Mutating a minibinder against a tetratricopeptide repeat protein

A phenylalanine at the end of an alanine-rich stretch of helix was the landmark of this site, on a tetratricopeptide repeat-containing protein from Gloeomargarita lithophora. The binder was a helical miniprotein of 93 residues. All structures and outcomes here were computed, and none was tested in the laboratory.

Target sequence: MNLDANNAIAYTARSMARAFTKDFRGALEDANRAMQINPTNSDNYFVRGVAKMGLGDGVGGCGDLQTAANLGSAEARTTYQQLCR

Starting binder sequence: NIIEEIKKKLIELKAKDGPLDPEELPILFELTEKLITLIDEYLEEEEEEEEEEEEDEEEEEEIEELIKLFIKLFKKKNIFSRIFIKYLLNINQ

Co-folded model of the target and the binder:
């Protein structure tokens, strides 16, 4: 059983779910927790960027979107190009 | 079984070709709220001592499957780039 990996994925999923339901602060917190366990998963940077945008932090959000895109997230690259040009 | 019902619906949404229809968004929203509750329970397993049964262990494995399926659905359907940007522009105005 790989409990740390399952916890990282659970935080990632809850971060996405919270962002989708507009709980951006909760999404930010969960993305940060997932990154503590798995610092190279692009999904966490993508959703944290989304959450920061929802909170009005465009600069921080664009930084996170760019990091996610550099880690291989095509959706983050698209979002970055749409919002951060 | 509530967990199995949610899993079945997520599989159906993921299996459809193309983006989610507008009618499917409210369904996904409700499934997402229920999933948050299940993840809350999954992550809070160390809070208090409770009677542990085999069903609890099976439930944890089922929640792990839902978690992975949910992530795959969101990525396959490009939920944030297709849906969130529309709402984010209204919020950031």
């Amino acid at each position: 059983m790989n409990l740390d990996a399952n916890n990282a994925i659970a935080y990632t999923a809850r971060s996405m779910a919270r962002a989708f339901t507009k709980d951006f602060r909760g999404a930010l917190e969960d993305a940060n927790r997932a990154m503590q366990i798995n610092p190279t998963n692009s999904d966490n940077y993508f959703v944290r960027g989304v959450a920061k945008m929802g909170l009005g932090d465009g600069v921080g959000g664009c930084g996170d979107l760019q990091t996610a895109a550099n880690l291989g997230s095509a959706e983050a690259r698209t979002t970055y190009q749409q919002l951060c040009r | 079984n509530i967990i199995e019902e949610i899993k079945k619906k997520l599989i159906e949404l993921k299996a459809k070709d193309g983006p989610l229809d507008p009618e499917e968004l409210p369904i996904l929203f409700e499934l997402t709220e229920k999933l948050i509750t299940l993840i809350d329970e999954y992550l809070e397993e160390e809070e208090e001592e409770e009677e542990e049964e085999e069903e609890d262990e099976e439930e944890e494995e089922e929640i792990e499957e839902l978690i992975k399926l949910f992530i795959k659905l969101f990525k396959k359907k490009n939920i944030f780039s297709r849906i969130f940007i529309k709402y984010l522009l209204n919020i950031n105005q």

That phenylalanine, target Phe20, was surrounded by side chains from the binder's second, third and fourth helices. Helices 2 and 3 lay along the target's Ala10, Ala13 and Ala17, while helix 4 reached toward its Val50 and Glu75. A script chose the mutations, all in the binder. Each variant was made from the best design so far, called the reference, and compared with it.

With p.Ile91Glu, predicted binding was essentially unchanged. Ile91, near the end of binder helix 4, had rested against target Phe24, and the glutamate found no lasting partner. This peripheral hydrophobic contact seemed dispensable in the starting design, which remained the reference.

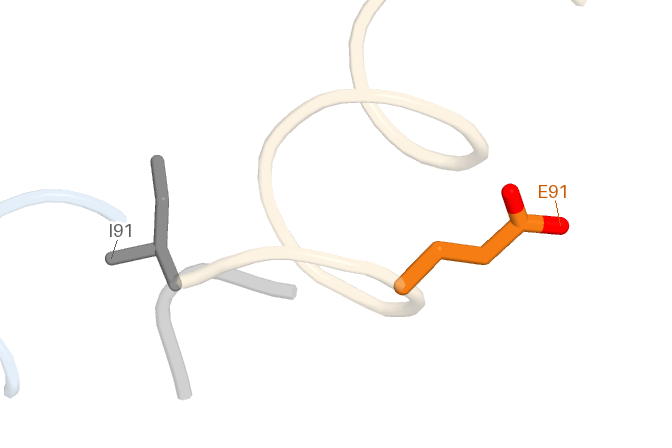
The site of p.Ile91Glu, with the old binder overlaid on the new pose, the old side chain gray and the new one orange; target residues, blue in these close-ups, are too distant to appear here. Each close-up shows one of several predicted models, with close polar atoms joined by dashes; only those that persist from model to model count as bonds in the text.

The variant p.Phe29Pro/p.Phe84Tyr ranked far worse. In helix 2, proline kept the contact with target Phe20 but lost Thr21. In helix 4, tyrosine added target Met53 and Leu83 to the existing Val50 contact, while binder Ile79 and Phe80 lost their backbone hydrogen bonds to target Glu75. Proline may have distorted its helix, or the tyrosine hydroxyl may have suited its greasy surroundings poorly, but the two effects could not be separated.

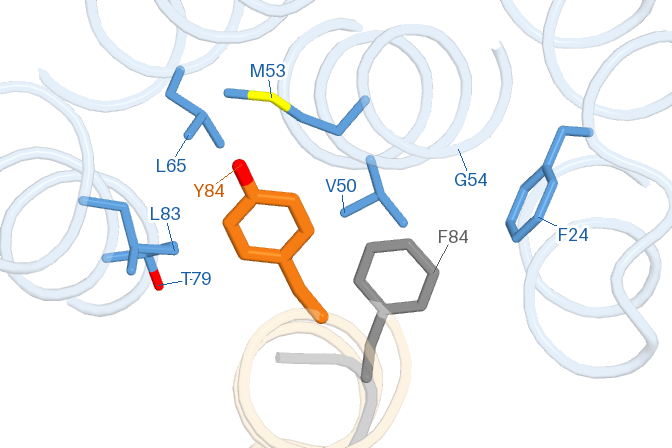
The p.Phe84Tyr mutation among target Phe24, Val50, Met53, Gly54, Leu65, Thr79 and Leu83.

Next, p.Tyr42Thr/p.Lys68Met scored below the reference. Tyr42 in helix 2 had covered target Ala10, whereas the short threonine made no stable contact, and binder Ile39 and Leu43 also came off that alanine. Methionine in helix 3 settled against target Ile9, which lysine had only grazed. Uncovering Ala10 plausibly cost more than this added.

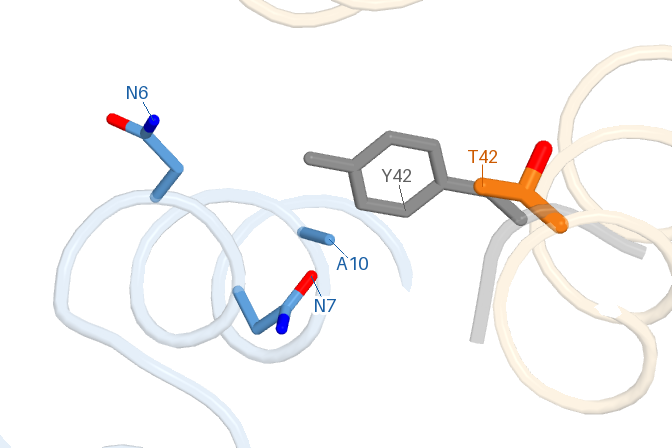
The p.Tyr42Thr mutation beside target Asn6, Asn7 and Ala10.

Predicted affinity was much lower for p.Ile39Trp/p.Leu43Lys. At these helix 2 positions, tryptophan retained target Ala13 and Arg14 but lost Ala10. Lysine gave up leucine's packing on target Asn7, Ala10 and Tyr11 and brought a positive charge close to target Arg14 and Arg33. Binder Tyr42 left Ala10 too. Charge repulsion and a ring too bulky for this shallow surface were both likely contributors.

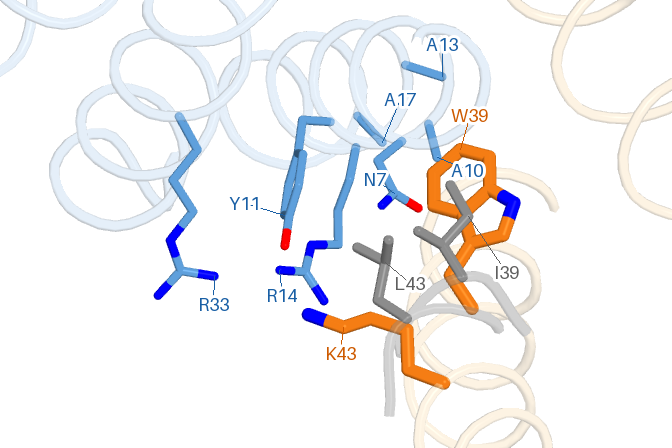
The p.Ile39Trp/p.Leu43Lys pair with target Asn7, Ala10, Tyr11, Ala13, Arg14, Ala17 and Arg33.

For p.Glu46Gln/p.Leu88Lys, predicted binding was improved. Neither original residue had held a consistent contact. Gln46 in helix 2 now lay against target Asn7, and Lys88 in helix 4 against target Met53 and Leu83, presumably using the hydrocarbon part of its side chain. Binder Ile83 gained target Phe20 and Val50, although the backbone hydrogen bonds from binder Ile79 and Phe80 to target Glu75 disappeared. Both ends of the interface seemed to have been extended, and neither mutation could be credited alone. Both were carried forward in the new reference.

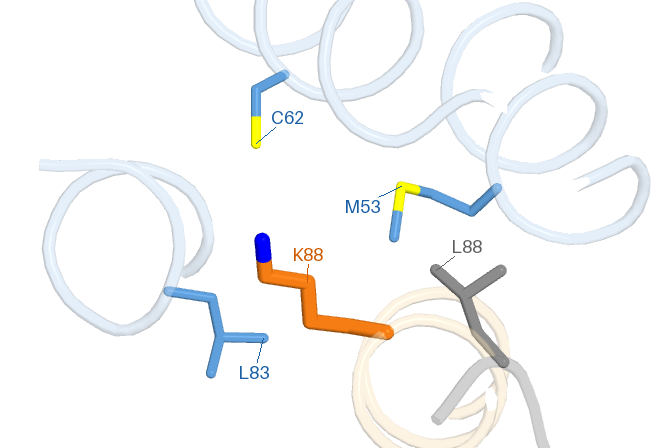
The p.Leu88Lys mutation near target Met53, Cys62 and Leu83, with the old binder overlaid on the new pose.

The variant p.Leu43Trp/p.Gln46Tyr ranked worse than this new reference. Tryptophan kept target Ala10 and Tyr11 and added Arg14, while tyrosine exchanged target Asn7 for packing and a hydrogen bond with Asn2. However, binder Ile39 lost target Ala10 and Ala13, and binder Tyr42 lost Ala10. The larger rings may have propped helix 2 away from the alanines.

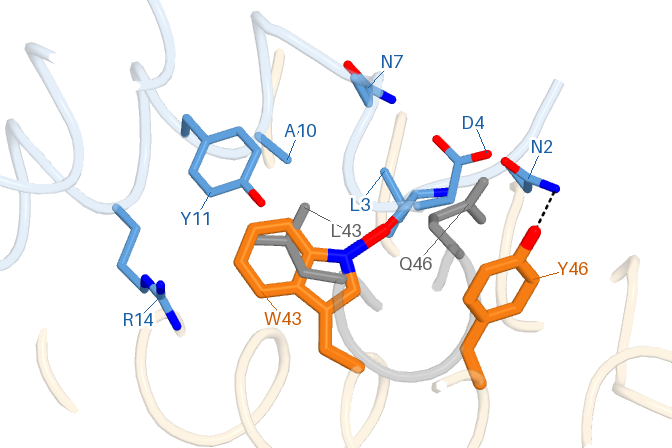
The p.Leu43Trp/p.Gln46Tyr pair with target Asn2, Leu3, Asp4, Asn7, Ala10, Tyr11 and Arg14.

The single mutation p.Ile36Val scored level with the reference and was not kept. Isoleucine in helix 2 had packed against target Ala17 and Arg18, whereas valine, one carbon smaller, only brushed Arg14 and Ala17. Close packing at this position apparently contributed little.

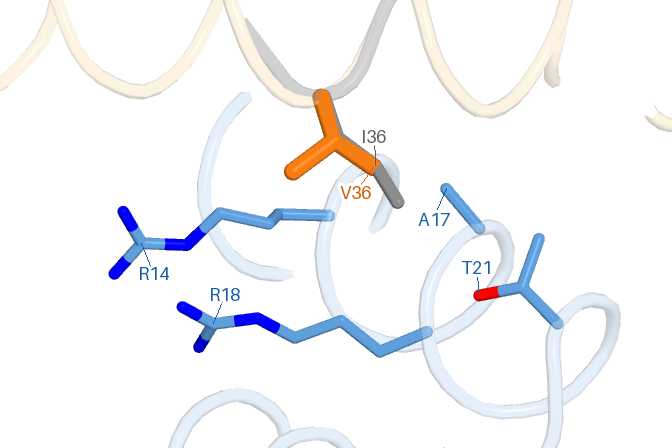
The p.Ile36Val mutation facing target Arg14, Ala17, Arg18 and Thr21.

With p.Phe70Leu, the ranking hardly moved, and the reference stood. The helix 3 ring had covered target Ala13, Met16 and Ala17, while leucine made only glancing contact with the two alanines. Binder Phe74 picked up target Ala17 and binder Phe80 picked up Val50, which may have compensated.

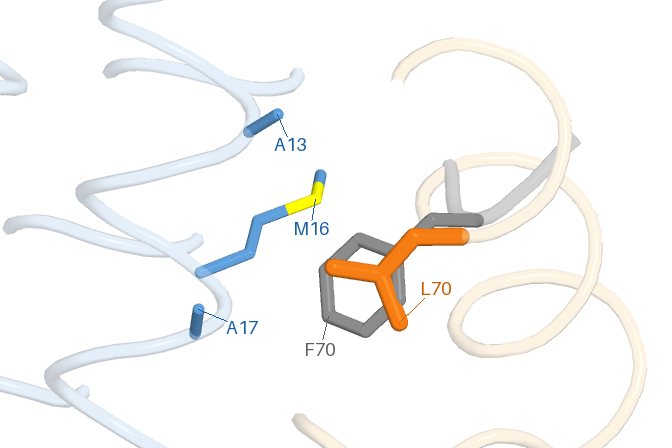
The p.Phe70Leu mutation opposite target Ala13, Met16 and Ala17.

Predicted affinity was higher with p.Phe80Leu. At the start of helix 4, phenylalanine had occupied a hydrophobic patch formed by target Met16, Phe46 and Val47. Leucine kept these contacts and also engaged Val50. Elsewhere, binder Leu43 regained target Asn7, binder Ile71 reached Thr12, and binder Ile83 reached Phe24. The smaller, more flexible side chain probably fitted the patch better and let the surrounding helices settle. The gain belonged to this one mutation, and Leu80 joined Gln46 and Lys88 in the reference.

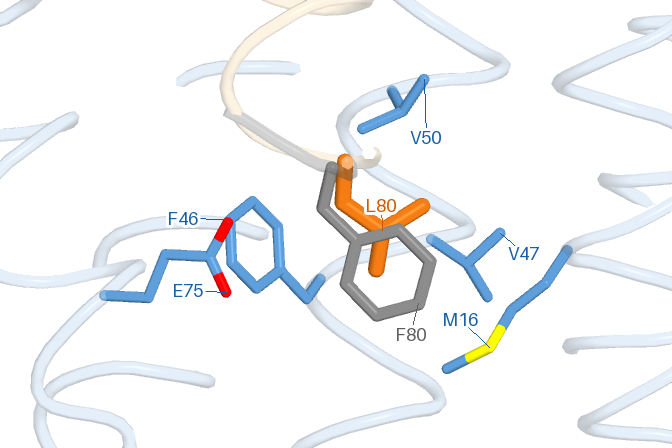
The p.Phe80Leu mutation among target Met16, Phe46, Val47, Val50 and Glu75.

Against that reference, p.Tyr42Trp/p.Ile83Val scored below. Tryptophan retained target Ala10 and added Asn6, but binder Ile39 and Leu43 both lost Ala10. In helix 4, Ile83 had touched target Ala19, Phe20, Phe24 and Val50, of which valine kept only Phe20, though binder Leu80 moved onto Ala19 and Phe20. Crowding around Ala10 was a possible cause, but the pair left the question open.

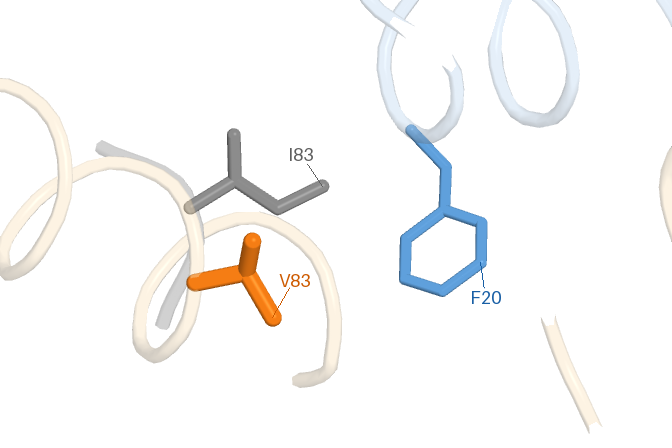
The p.Ile83Val mutation next to target Phe20, with the old binder overlaid on the new pose.

The variant p.Phe29Arg/p.Ser81Ala left predicted binding about the same and was not adopted. Arginine only skimmed target Phe20 and Thr21, where the ring had packed. Alanine in helix 4 lost the serine's side-chain hydrogen bonds to target Glu75 and Thr79 but kept the backbone hydrogen bond and packing with Glu75. Neither the ring nor the hydroxyl appeared essential, suggesting that the earlier drop with Pro29 was not simply due to removing phenylalanine.

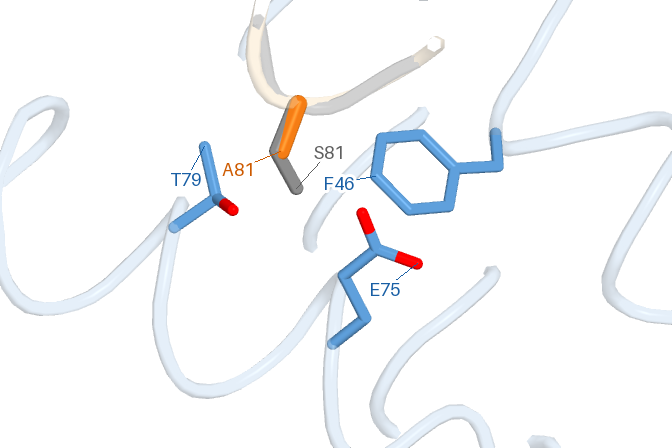
The p.Ser81Ala mutation near target Phe46, Glu75 and Thr79.

Predicted binding was reduced by p.Gln46Ile/p.Tyr87Lys. Isoleucine scarcely reached target Asn7, which binder Leu43 also lost. Tyr87 in helix 4 had spread over target Phe24, Met53 and Gly54, and lysine held on to none of them. A flat ring probably suited that nonpolar surface better than a flexible charged chain, although both ends of the interface had loosened together.

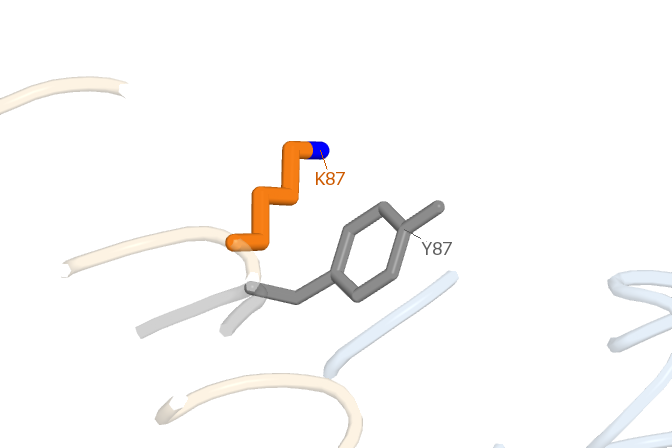
The site of p.Tyr87Lys, with the old binder overlaid on the new pose and no target residue near enough to be drawn.

The pair p.Ile39Gln/p.Glu49Tyr ranked worse. Glutamine kept target Ala13 and Arg14 but lost Ala10, as tryptophan had, and binder Leu43 slipped off target Asn7. Position 49, in a binder loop, had no regular contact before or after. That made the polar replacement of Ile39 the likelier cause, though it was not tested alone.

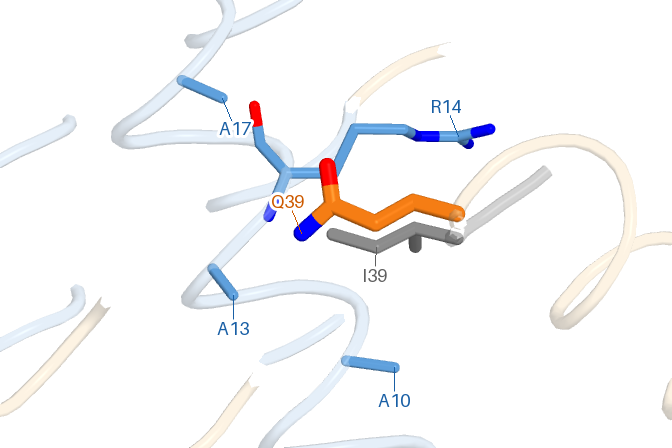
The p.Ile39Gln mutation over target Ala10, Ala13, Arg14 and Ala17.

For p.Leu43Ile/p.Ile79Pro, predicted affinity was lower. Isoleucine kept target Ala10 and Tyr11 but missed Asn7, as did binder Gln46, and a new hydrogen bond joined binder Glu47 to Tyr11. Proline at the start of helix 4 still touched target Phe20, but nearby binder Ser81 lost its packing and backbone hydrogen bond with target Glu75. Either the altered branching at position 43 or the stiffer backbone at position 79 could have been responsible.

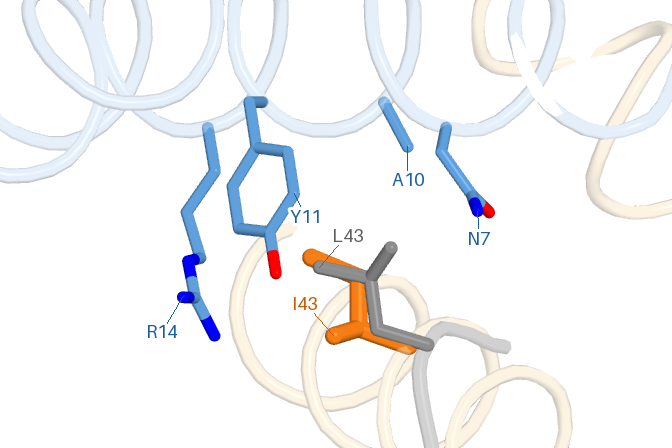
The p.Leu43Ile mutation with target Asn7, Ala10, Tyr11 and Arg14.

The variant p.Phe29Arg/p.Phe70Tyr scored on a par with the reference, which was retained. Arginine again made only faint contact with target Phe20 and Thr21. Tyrosine held target Met16 and Ala17 but lost Ala13, and binder Ile36 lost target Arg18. Together with the leucine result, this suggested that position 70 tolerated varied hydrophobic shapes.

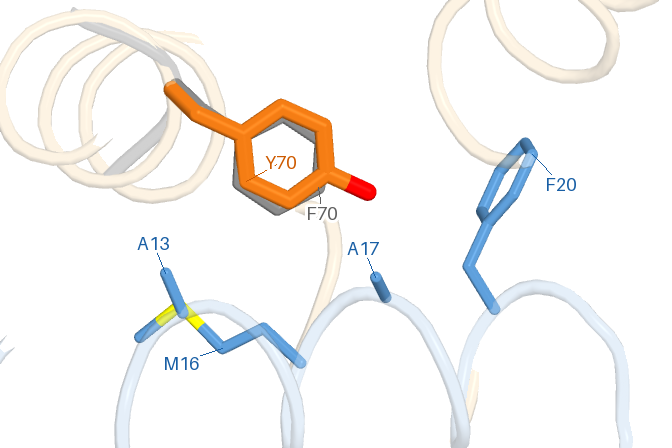
The p.Phe70Tyr mutation beside target Ala13, Met16, Ala17 and Phe20.

With p.Phe29Arg/p.Ile83Glu, predicted binding was effectively unchanged, so the reference stayed. Arginine packed on target Phe20, with its charge close to that of target Lys22. Glutamate kept only Phe20 of isoleucine's partners, while binder Leu80 gained target Ala19 and Phe20 and binder Phe84 gained Phe24. The contacts did not readily explain this tolerance. Since valine had shed the same contacts, the result shifted suspicion for that earlier decline toward Trp42.

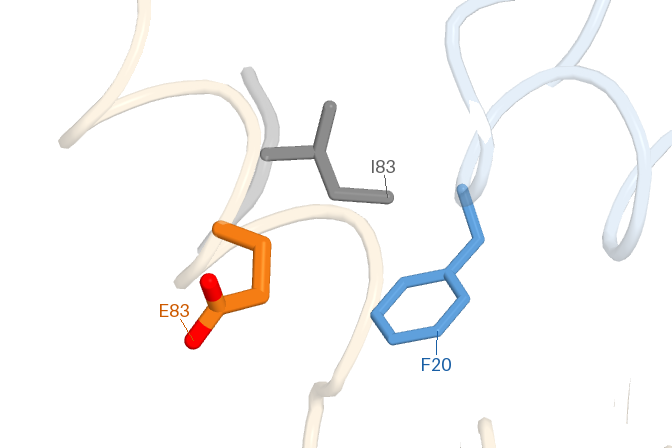
The p.Ile83Glu mutation next to target Phe20, with the old binder overlaid on the new pose.

The best design overall was p.Glu46Gln/p.Phe80Leu/p.Leu88Lys. It ranked better than the starting binder, and its interface was predicted with confidence.

Final binder sequence: NIIEEIKKKLIELKAKDGPLDPEELPILFELTEKLITLIDEYLEEQEEEEEEEEEDEEEEEEIEELIKLFIKLFKKKNILSRIFIKYKLNINQ

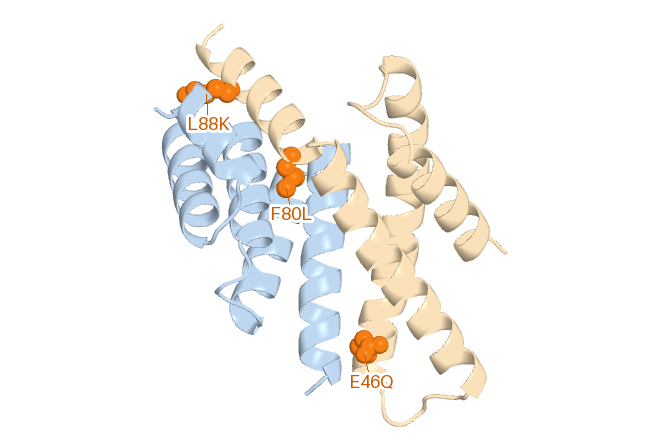
The final complex, with the target pale blue, the binder pale orange and the side chains that differ from the start as orange spheres.

The predictions favored close, nonpolar coverage of target Ala10 by binder Ile39, Tyr42 and Leu43, with Gln46 beside target Asn7. Every variant that replaced one of those first three residues ranked worse, though each carried a second mutation. On helix 4, they favored leucine over phenylalanine at position 80, against target Met16, Phe46, Val47 and Val50. They were also consistent with keeping aromatic Phe84 and Tyr87 and the long Lys88 side chain around target Met53. Binder positions 29, 36, 70, 81 and 83, and position 91 in the starting design, accepted substitutions without predicted gain or loss. The salt bridges from binder Asp40 to target Arg14 and from binder Lys75 to target Asp43 persisted in the final model, but their value was untested. The changes to avoid, as far as paired mutations could show, were tryptophan around target Ala10, a short or polar replacement over that alanine, positive charge facing target Arg14, and proline in the contacting helices.